Reading an antibody interface with a DUF2442 protein

The target is a DUF2442 domain-containing protein from Chromatiaceae: MNIPKVQSAIPQEGHFLVVLFSNGKRKKYDINRLTEREMFLPLQNPAFFRNVSVEPGGHAVSWNSEIDISEYELWQNGEEMP

The starting binder is an antibody Fv: VH: EVQLVQSGAEVKKPGSSVKVSCKASGGSFRLLDFSWVRQAPGQGLEWMGVIILVFGLANYAQKFQGRVTITADESTSTAYMELSSLRSEDTAVYYCARDDPQESVFAFLYWGQGTLVTVSS VL: NFMLTQPHSVSESPGKTVTISCTRSSGSIGDNYVQWYQQRPGSAPTTVIYENSKRFSGVPDRFSGSIDSSSNSASLTISGLKTEDEADYYCQSVGVEDLIVVFGGGTKLTVL

This is the structural model for those sequences.
Amino acid sequence: MNIPKVQSAIPQEGHFLVVLFSNGKRKKYDINRLTEREMFLPLQNPAFFRNVSVEPGGHAVSWNSEIDISEYELWQNGEEMP
Amino acid sequence: EVQLVQSGAEVKKPGSSVKVSCKASGGSFRLLDFSWVRQAPGQGLEWMGVIILVFGLANYAQKFQGRVTITADESTSTAYMELSSLRSEDTAVYYCARDDPQESVFAFLYWGQGTLVTVSS
Amino acid sequence: NFMLTQPHSVSESPGKTVTISCTRSSGSIGDNYVQWYQQRPGSAPTTVIYENSKRFSGVPDRFSGSIDSSSNSASLTISGLKTEDEADYYCQSVGVEDLIVVFGGGTKLTVL
């Protein structure tokens, strides 16, 4: 099965990303599932969290060269929007 | 009641541009996706592109890439489609259509009445 | 890219049942939802079926939609045909990539 790529991602209040995938599906991803891991702790800073971008080709979203989340993680563990 | 009301018919010369408007009522405008679909005389429906307002993203069918621009104005609840470098083959009825992302994505549940654009020399 | 292929025309008598096919050229029909639209002469399209089989508000239950993975196709079935059903019918689906929407070529339904 082909997993769609990330088309766009918007940070929202409460540490959520709303992700638009290349097939038009939208999912809401809870960043808090990751902030228990040391490498993701910087995402607790609201200004840092809001500065997210989609990597070329839609294979991940990132905040810097060290902190990213793959399209696979966003697709598998994102919640369908109602 | 959801309604999409489009601007009136236009007659254009080759090489010019046209901008068609689509005013939406009912529902929350910024939560909507708007597509533009055209139909040449005696032909089928042809998707041109979409604007996804929540993400501020417009995407176009490859055939129209570089000639079409889809925009929206939240303050007037109006979506726009501008097609440039018009040719006689662009003579068609242009429809706006929207889905309701809470119901279904890319299911064009509501359609405007259509805008005839005639390109003649 | 993919194509959706429909028969050019179909006809049937009032009270009978007609099925309009919509075959997807590449990728699985089951991976992305199929919609069906009705267009009467001189009018804008209206939605009949969305998400493969759901009827839009106000659509009679004699209209139904289905998909068939083995033929990679979708079908619109109209039972108890009425003269008011005479129209063009279009299927529509999406691709997995690039937010691409595709319509079928359309089918003219004649009710004799």

The site lies across several target strands and a neighbouring loop. Binder residues carry H: or L: for the heavy or light chain and are numbered sequentially along each; residues without a prefix are the target's. Initially, H:Phe55 in CDR-H2 rests on Ser8, Ile10, Val18, Val19, Leu20 and Arg26, while H:Asp33 in CDR-H1 forms a salt bridge with Arg26. CDR-H3 meets Gly24 and Arg26, and CDR-L3 reaches Pro4 and Ser22.

All structures and binding effects here are computed predictions, not measurements. Each mutant is built from and compared with the template, the best design so far.

What happens with L:p.Val96Phe + L:p.Leu99Gly in CDR-L3? The pair is predicted to weaken binding. In the template, L:Val96 lies against Pro4, and both positions hydrogen-bond to Ser22 through their backbones. The mutant cannot be placed reliably, so its contacts are unknown; added bulk, added flexibility or both may disturb the loop.

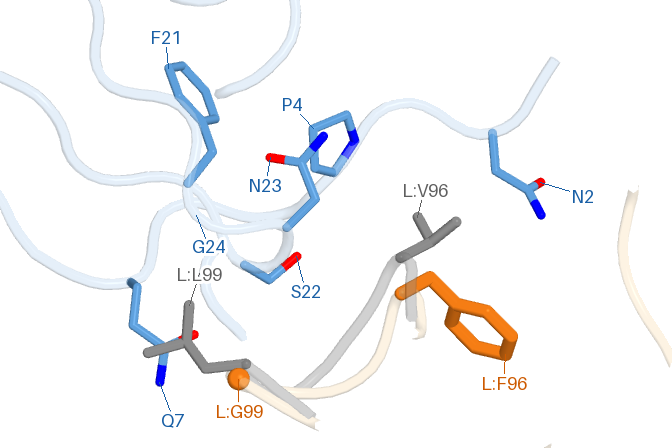
L:p.Val96Phe + L:p.Leu99Gly is overlaid on the template pose near Pro4 and Ser22, with old side chains gray, new ones orange and target residues blue. Only one of the repeated predictions is pictured each time, with dashes for its possible hydrogen bonds; the text counts only contacts that most of the models share.

How does L:p.Asn32Asp + L:p.Val94Phe + L:p.Gly95Ile fare? The modelled interface deteriorates. The original residues, in CDR-L1 and CDR-L3, only graze Asn23, with L:Gly95 also near Ser22. No dependable pose emerges for the mutant, and no single replacement can be blamed.

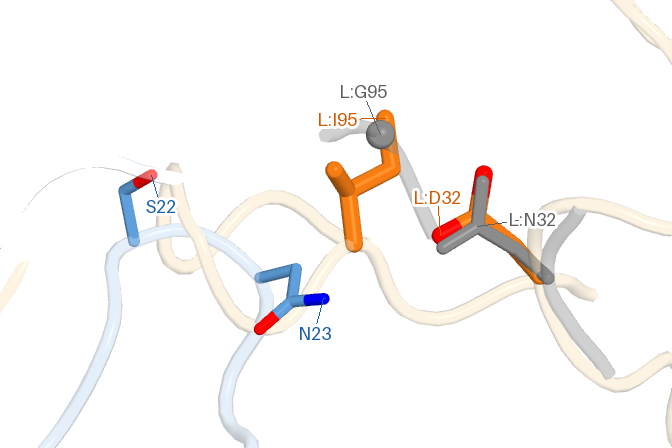
L:p.Gly95Ile and L:p.Asn32Asp are overlaid on the template pose beside Ser22 and Asn23.

What does H:p.Val54Ile + L:p.Asp98Glu do? Predicted binding is essentially unchanged, and the template stays. Before and after, the CDR-H2 residue just brushes Ile10 and the CDR-L3 residue Ser22. Each replacement adds a carbon while preserving chemical character, which plausibly matters little at such marginal contacts.

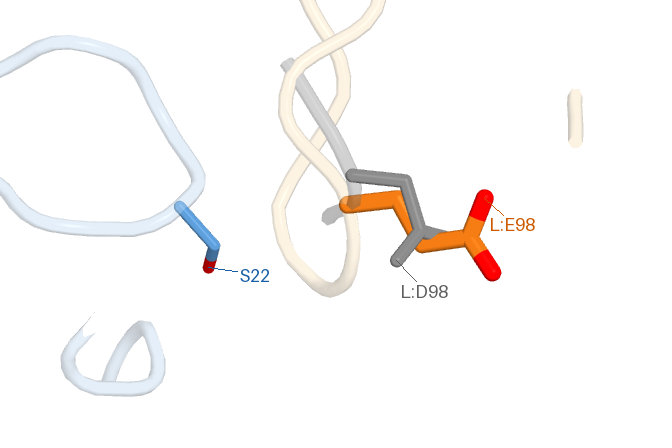
L:p.Asp98Glu is shown beside Ser22.

What follows from H:p.Asp33Trp + H:p.Val54Phe + H:p.Val105Asp? Binding is predicted to weaken, and the mutant's placement is uncertain. Tryptophan cannot reproduce the salt bridge from H:Asp33 to Arg26, phenylalanine adds bulk near Ile10, and aspartate puts a charge where H:Val105 rests on Gly24. Any of these could contribute.

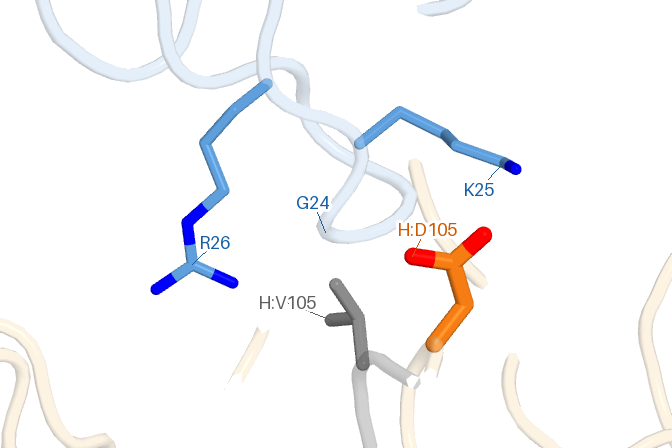
H:p.Val105Asp is overlaid on the template pose near Gly24, Lys25 and Arg26.

And L:p.Leu99Asn alone? The modelled interface deteriorates. L:Leu99 leans on Ser22 and shares a backbone hydrogen bond with it, whereas the mutant has no trustworthy pose. Asparagine retains the backbone groups, so the loss suggests that leucine's nonpolar side chain helps seat CDR-L3.

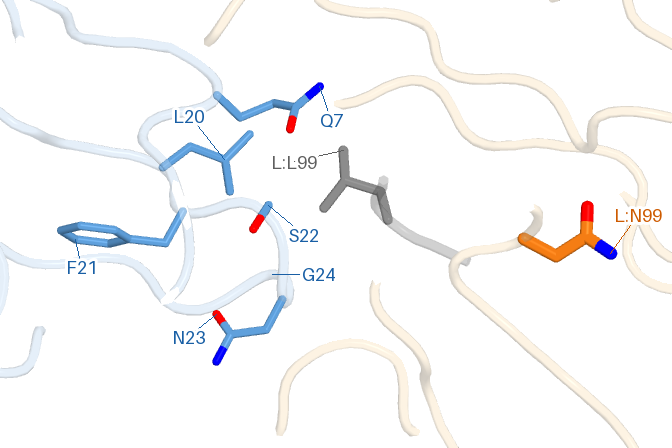
L:p.Leu99Asn is overlaid on the template pose near Gln7, Leu20 and Ser22.

What about L:p.Val94Phe alone? It is predicted to strengthen binding and becomes the template. Valine grazes Asn23, and phenylalanine only skims Asn23 and Gly24, but the binder shifts on the target. H:Leu31 now meets Met81 and Pro82, and H:Asp99 gains a salt bridge with Arg26. Packing is lost between H:Ile52 and Leu20, H:Pro101 and Arg26, and H:Phe106 and Gly24. The benefit therefore seems indirect, and the accompanying replacements apparently overrode it in the earlier combination.

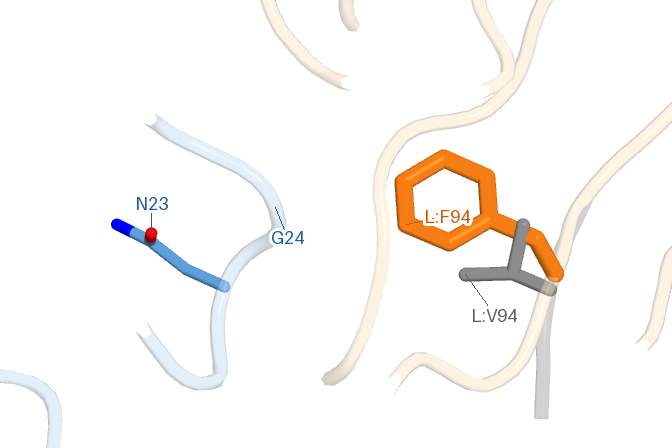
L:p.Val94Phe is shown near Asn23 and Gly24, with the old binder overlaid on the new pose.

How does the new template respond to H:p.Ser104Arg in CDR-H3? The modelled interface deteriorates sharply. Serine fits against Gly24, and the arginine mutant cannot be positioned with confidence. A long, positive side chain may be hard to accommodate beside the target's Lys25 and Arg26.

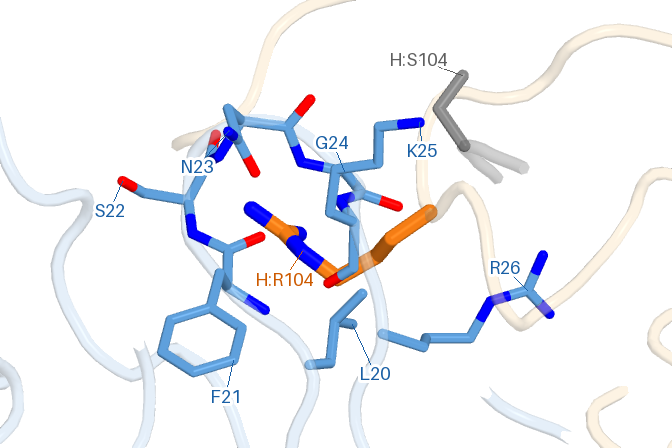
H:p.Ser104Arg is overlaid on the template pose near Gly24, Lys25 and Arg26.

What is the effect of H:p.Gln102Leu in the same loop? It is predicted to weaken binding greatly. Glutamine lies against Glu80 and hydrogen-bonds to the Met81 backbone. Leucine's side chain cannot make that bond, a likely reason for the loss, although the mutant's own contacts remain unresolved.

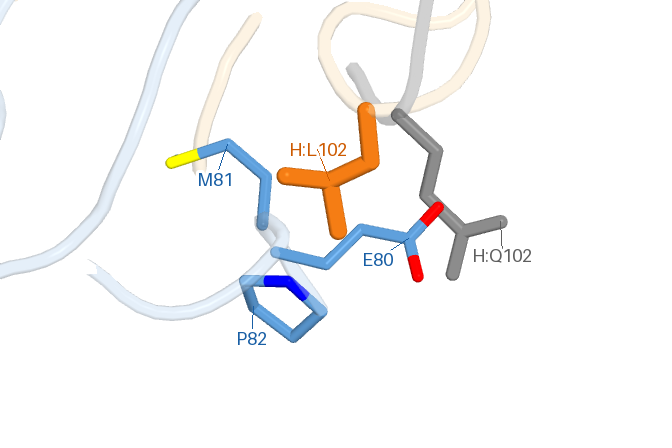
H:p.Gln102Leu is overlaid on the template pose beside Glu80, Met81 and Pro82.

Where does H:p.Leu31Tyr in CDR-H1 lead? The modelled interface improves, and the replacement is carried forward. Tyrosine keeps leucine's contacts with Met81 and Pro82 and also reaches Val18. Nearby, H:Pro101 settles against Met81 and H:Gln102 gains a hydrogen bond to the Pro82 backbone. The larger aromatic side chain may better fill the space between the strands and the target's C-terminus.

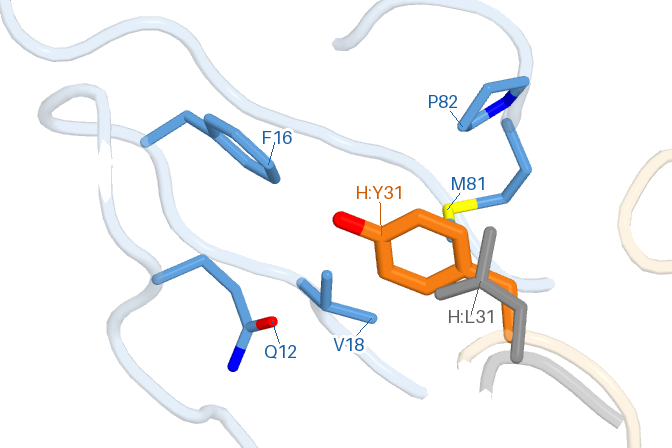
H:p.Leu31Tyr is shown with Val18, Met81 and Pro82.

What comes of H:p.Asp99Ser + L:p.Gly95Thr? The pair is predicted to strengthen binding substantially and joins the template. In CDR-H3, a salt bridge to Arg26 becomes a hydrogen bond, while H:Phe55 gains contact with Arg26 and loses Ala9. Neither light-chain residue touches the target consistently. Serine may suit an arginine already paired with H:Asp33, or threonine may stiffen CDR-L3; this mutant cannot separate the two.

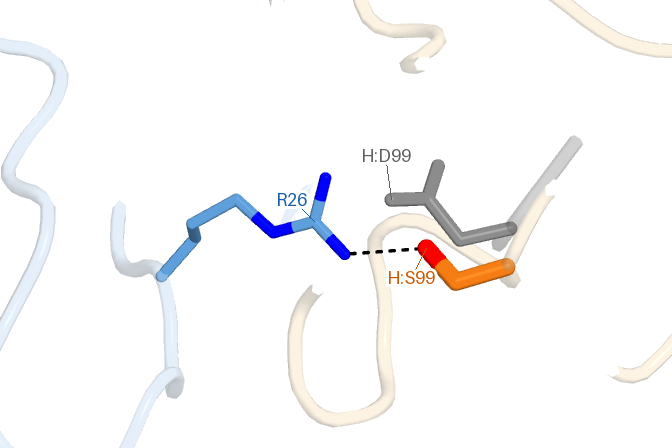
H:p.Asp99Ser is shown beside Arg26.

How about H:p.Phe106Gly + L:p.Phe56Pro, in CDR-H3 and CDR-L2? Binding is predicted to weaken severely. Neither phenylalanine has a persistent target contact in the template, and the mutant lacks a reliable pose, so contacts offer no explanation. The rings may support the antibody's own loops, or the new residues may alter its backbone.

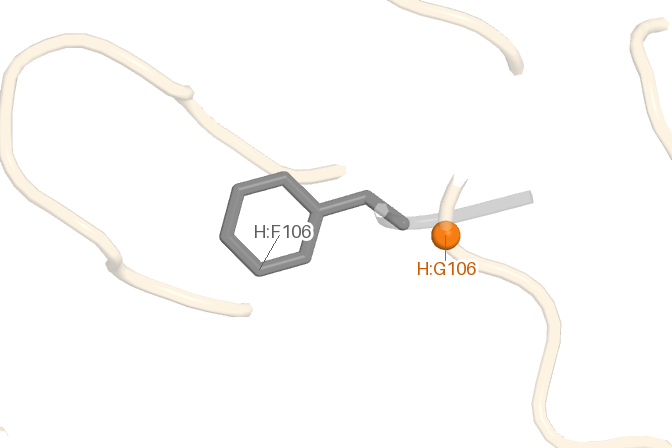
H:p.Phe106Gly is shown with no target residue close enough to draw.

What does H:p.Ser99Ala + L:p.Val96Leu bring? The modelled interface deteriorates. Alanine lacks serine's hydroxyl and loses the hydrogen bond to Arg26, while H:Phe55 trades Arg26 for Ala9. Leucine keeps valine's packing against Gln7, Leu20 and Ser22 and adds Gly24, but the backbone hydrogen bond to Gln7 disappears. The extra packing apparently fails to repay these losses.

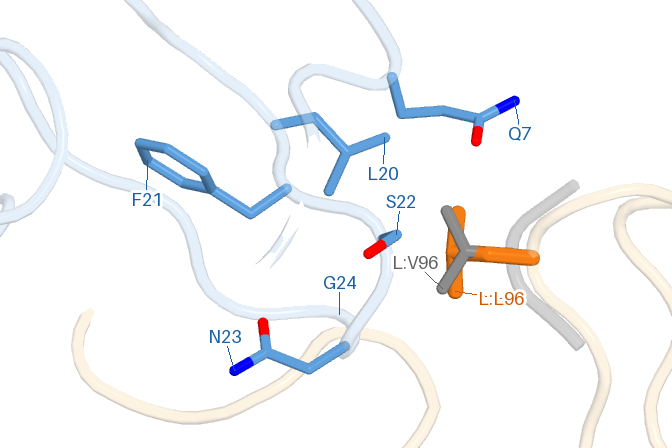
L:p.Val96Leu is shown with Gln7, Leu20, Ser22 and Gly24.

What happens when H:p.Phe55Tyr adds a hydroxyl to CDR-H2? It is predicted to weaken binding markedly. The ring retains Ile10 and Leu20 but loses Ser8, Val18, Val19 and Arg26. This largely nonpolar patch probably offers neither room nor a hydrogen-bond partner for the hydroxyl.

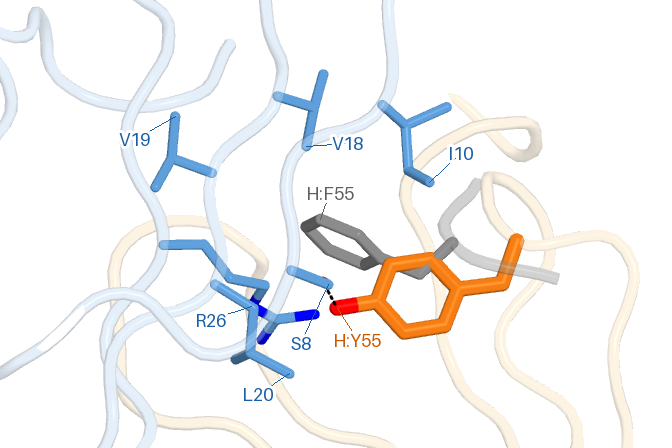
H:p.Phe55Tyr is shown with Ser8, Ile10, Val18, Val19, Leu20 and Arg26.

How does H:p.Arg30Leu + H:p.Asp100Pro + L:p.Phe94Asn compare? The modelled interface deteriorates. Leucine gives up arginine's hydrogen bond to Gln12, while proline preserves the backbone bond to Arg26. New hydrogen bonds join L:Asn94 to Ser22, H:Tyr31 to Arg26 and H:Ser104 to Asn23, and H:Phe106 meets Asn23. However, L:Val96 no longer rests on Gln7, Leu20 and Ser22, a loss that may outweigh those gains.

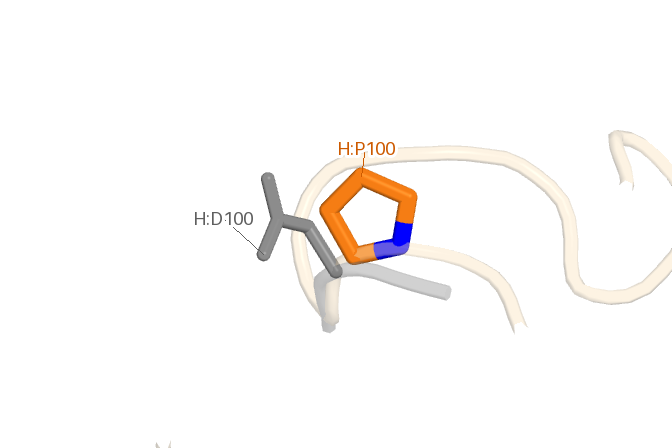
H:p.Asp100Pro is shown with no target residue within drawing range.

And H:p.Leu57His in CDR-H2? Binding is predicted to weaken. Leucine lightly touches Ser8 and Leu20, whereas histidine makes no lasting contact. Although H:Tyr31 gains contact with Val18 in this comparison, H:Phe55 loses Val18, Val19 and Arg26, suggesting that leucine helps position that ring.

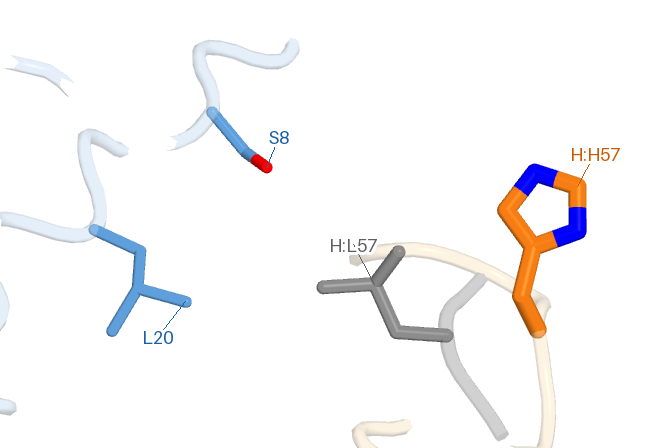
H:p.Leu57His is shown near Ser8 and Leu20.

What results from H:p.Arg30Ser + H:p.Ala58Ile + H:p.Ser104Val? The modelled interface improves, and all three replacements are kept. Valine sits against Gly24 as serine did, and H:Ile58, like alanine, stays off the target. The hydrogen bond from H:Arg30 to Gln12 is lost, as is the salt bridge from H:Glu103 to Lys25. The contacts do not explain the gain; compact valine may fit Gly24 better, but its effect is not isolated.

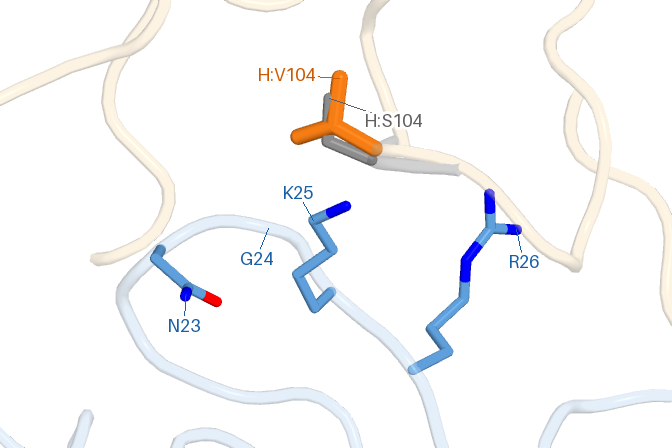
H:p.Ser104Val is shown with Asn23, Gly24, Lys25 and Arg26.

This mutant is the best overall, with predicted binding far stronger than at the start: VH: EVQLVQSGAEVKKPGSSVKVSCKASGGSFSYLDFSWVRQAPGQGLEWMGVIILVFGLINYAQKFQGRVTITADESTSTAYMELSSLRSEDTAVYYCARSDPQEVVFAFLYWGQGTLVTVSS VL: NFMLTQPHSVSESPGKTVTISCTRSSGSIGDNYVQWYQQRPGSAPTTVIYENSKRFSGVPDRFSGSIDSSSNSASLTISGLKTEDEADYYCQSFTVEDLIVVFGGGTKLTVL

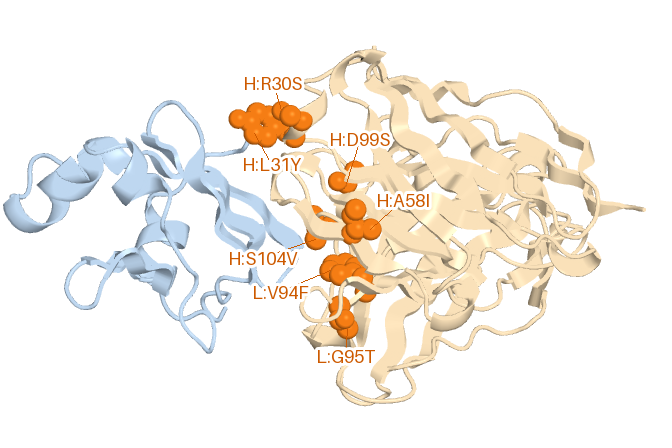
The final complex shows the target in pale blue and the binder in pale orange, with side chains that differ from the start as orange spheres.

For this target, the predictions favor nonpolar coverage of the strands: H:Phe55 over Ile10, Val18 and Leu20, with H:Val54 and H:Leu57 alongside, and L:Val96 against Gln7, Leu20 and Ser22. Arg26 is best served by the charge of H:Asp33, the small polar H:Ser99 and backbone hydrogen bonds from CDR-H3. The target's C-terminus suits aromatic H:Tyr31 and hydrogen-bonding H:Gln102. Compact H:Val104 and H:Val105 cover Gly24, while L:Tyr33 and acidic L:Glu51 meet Lys25. L:Phe94 is favored despite little direct contact.

The predictions argue against a hydroxyl on H:Phe55, a long positive side chain facing Gly24, a nonpolar substitute for H:Gln102, and polar substitutes for H:Leu57 or L:Leu99. They also suggest caution in exchanging aromatic loop residues for glycine or proline, even where those residues do not touch the target.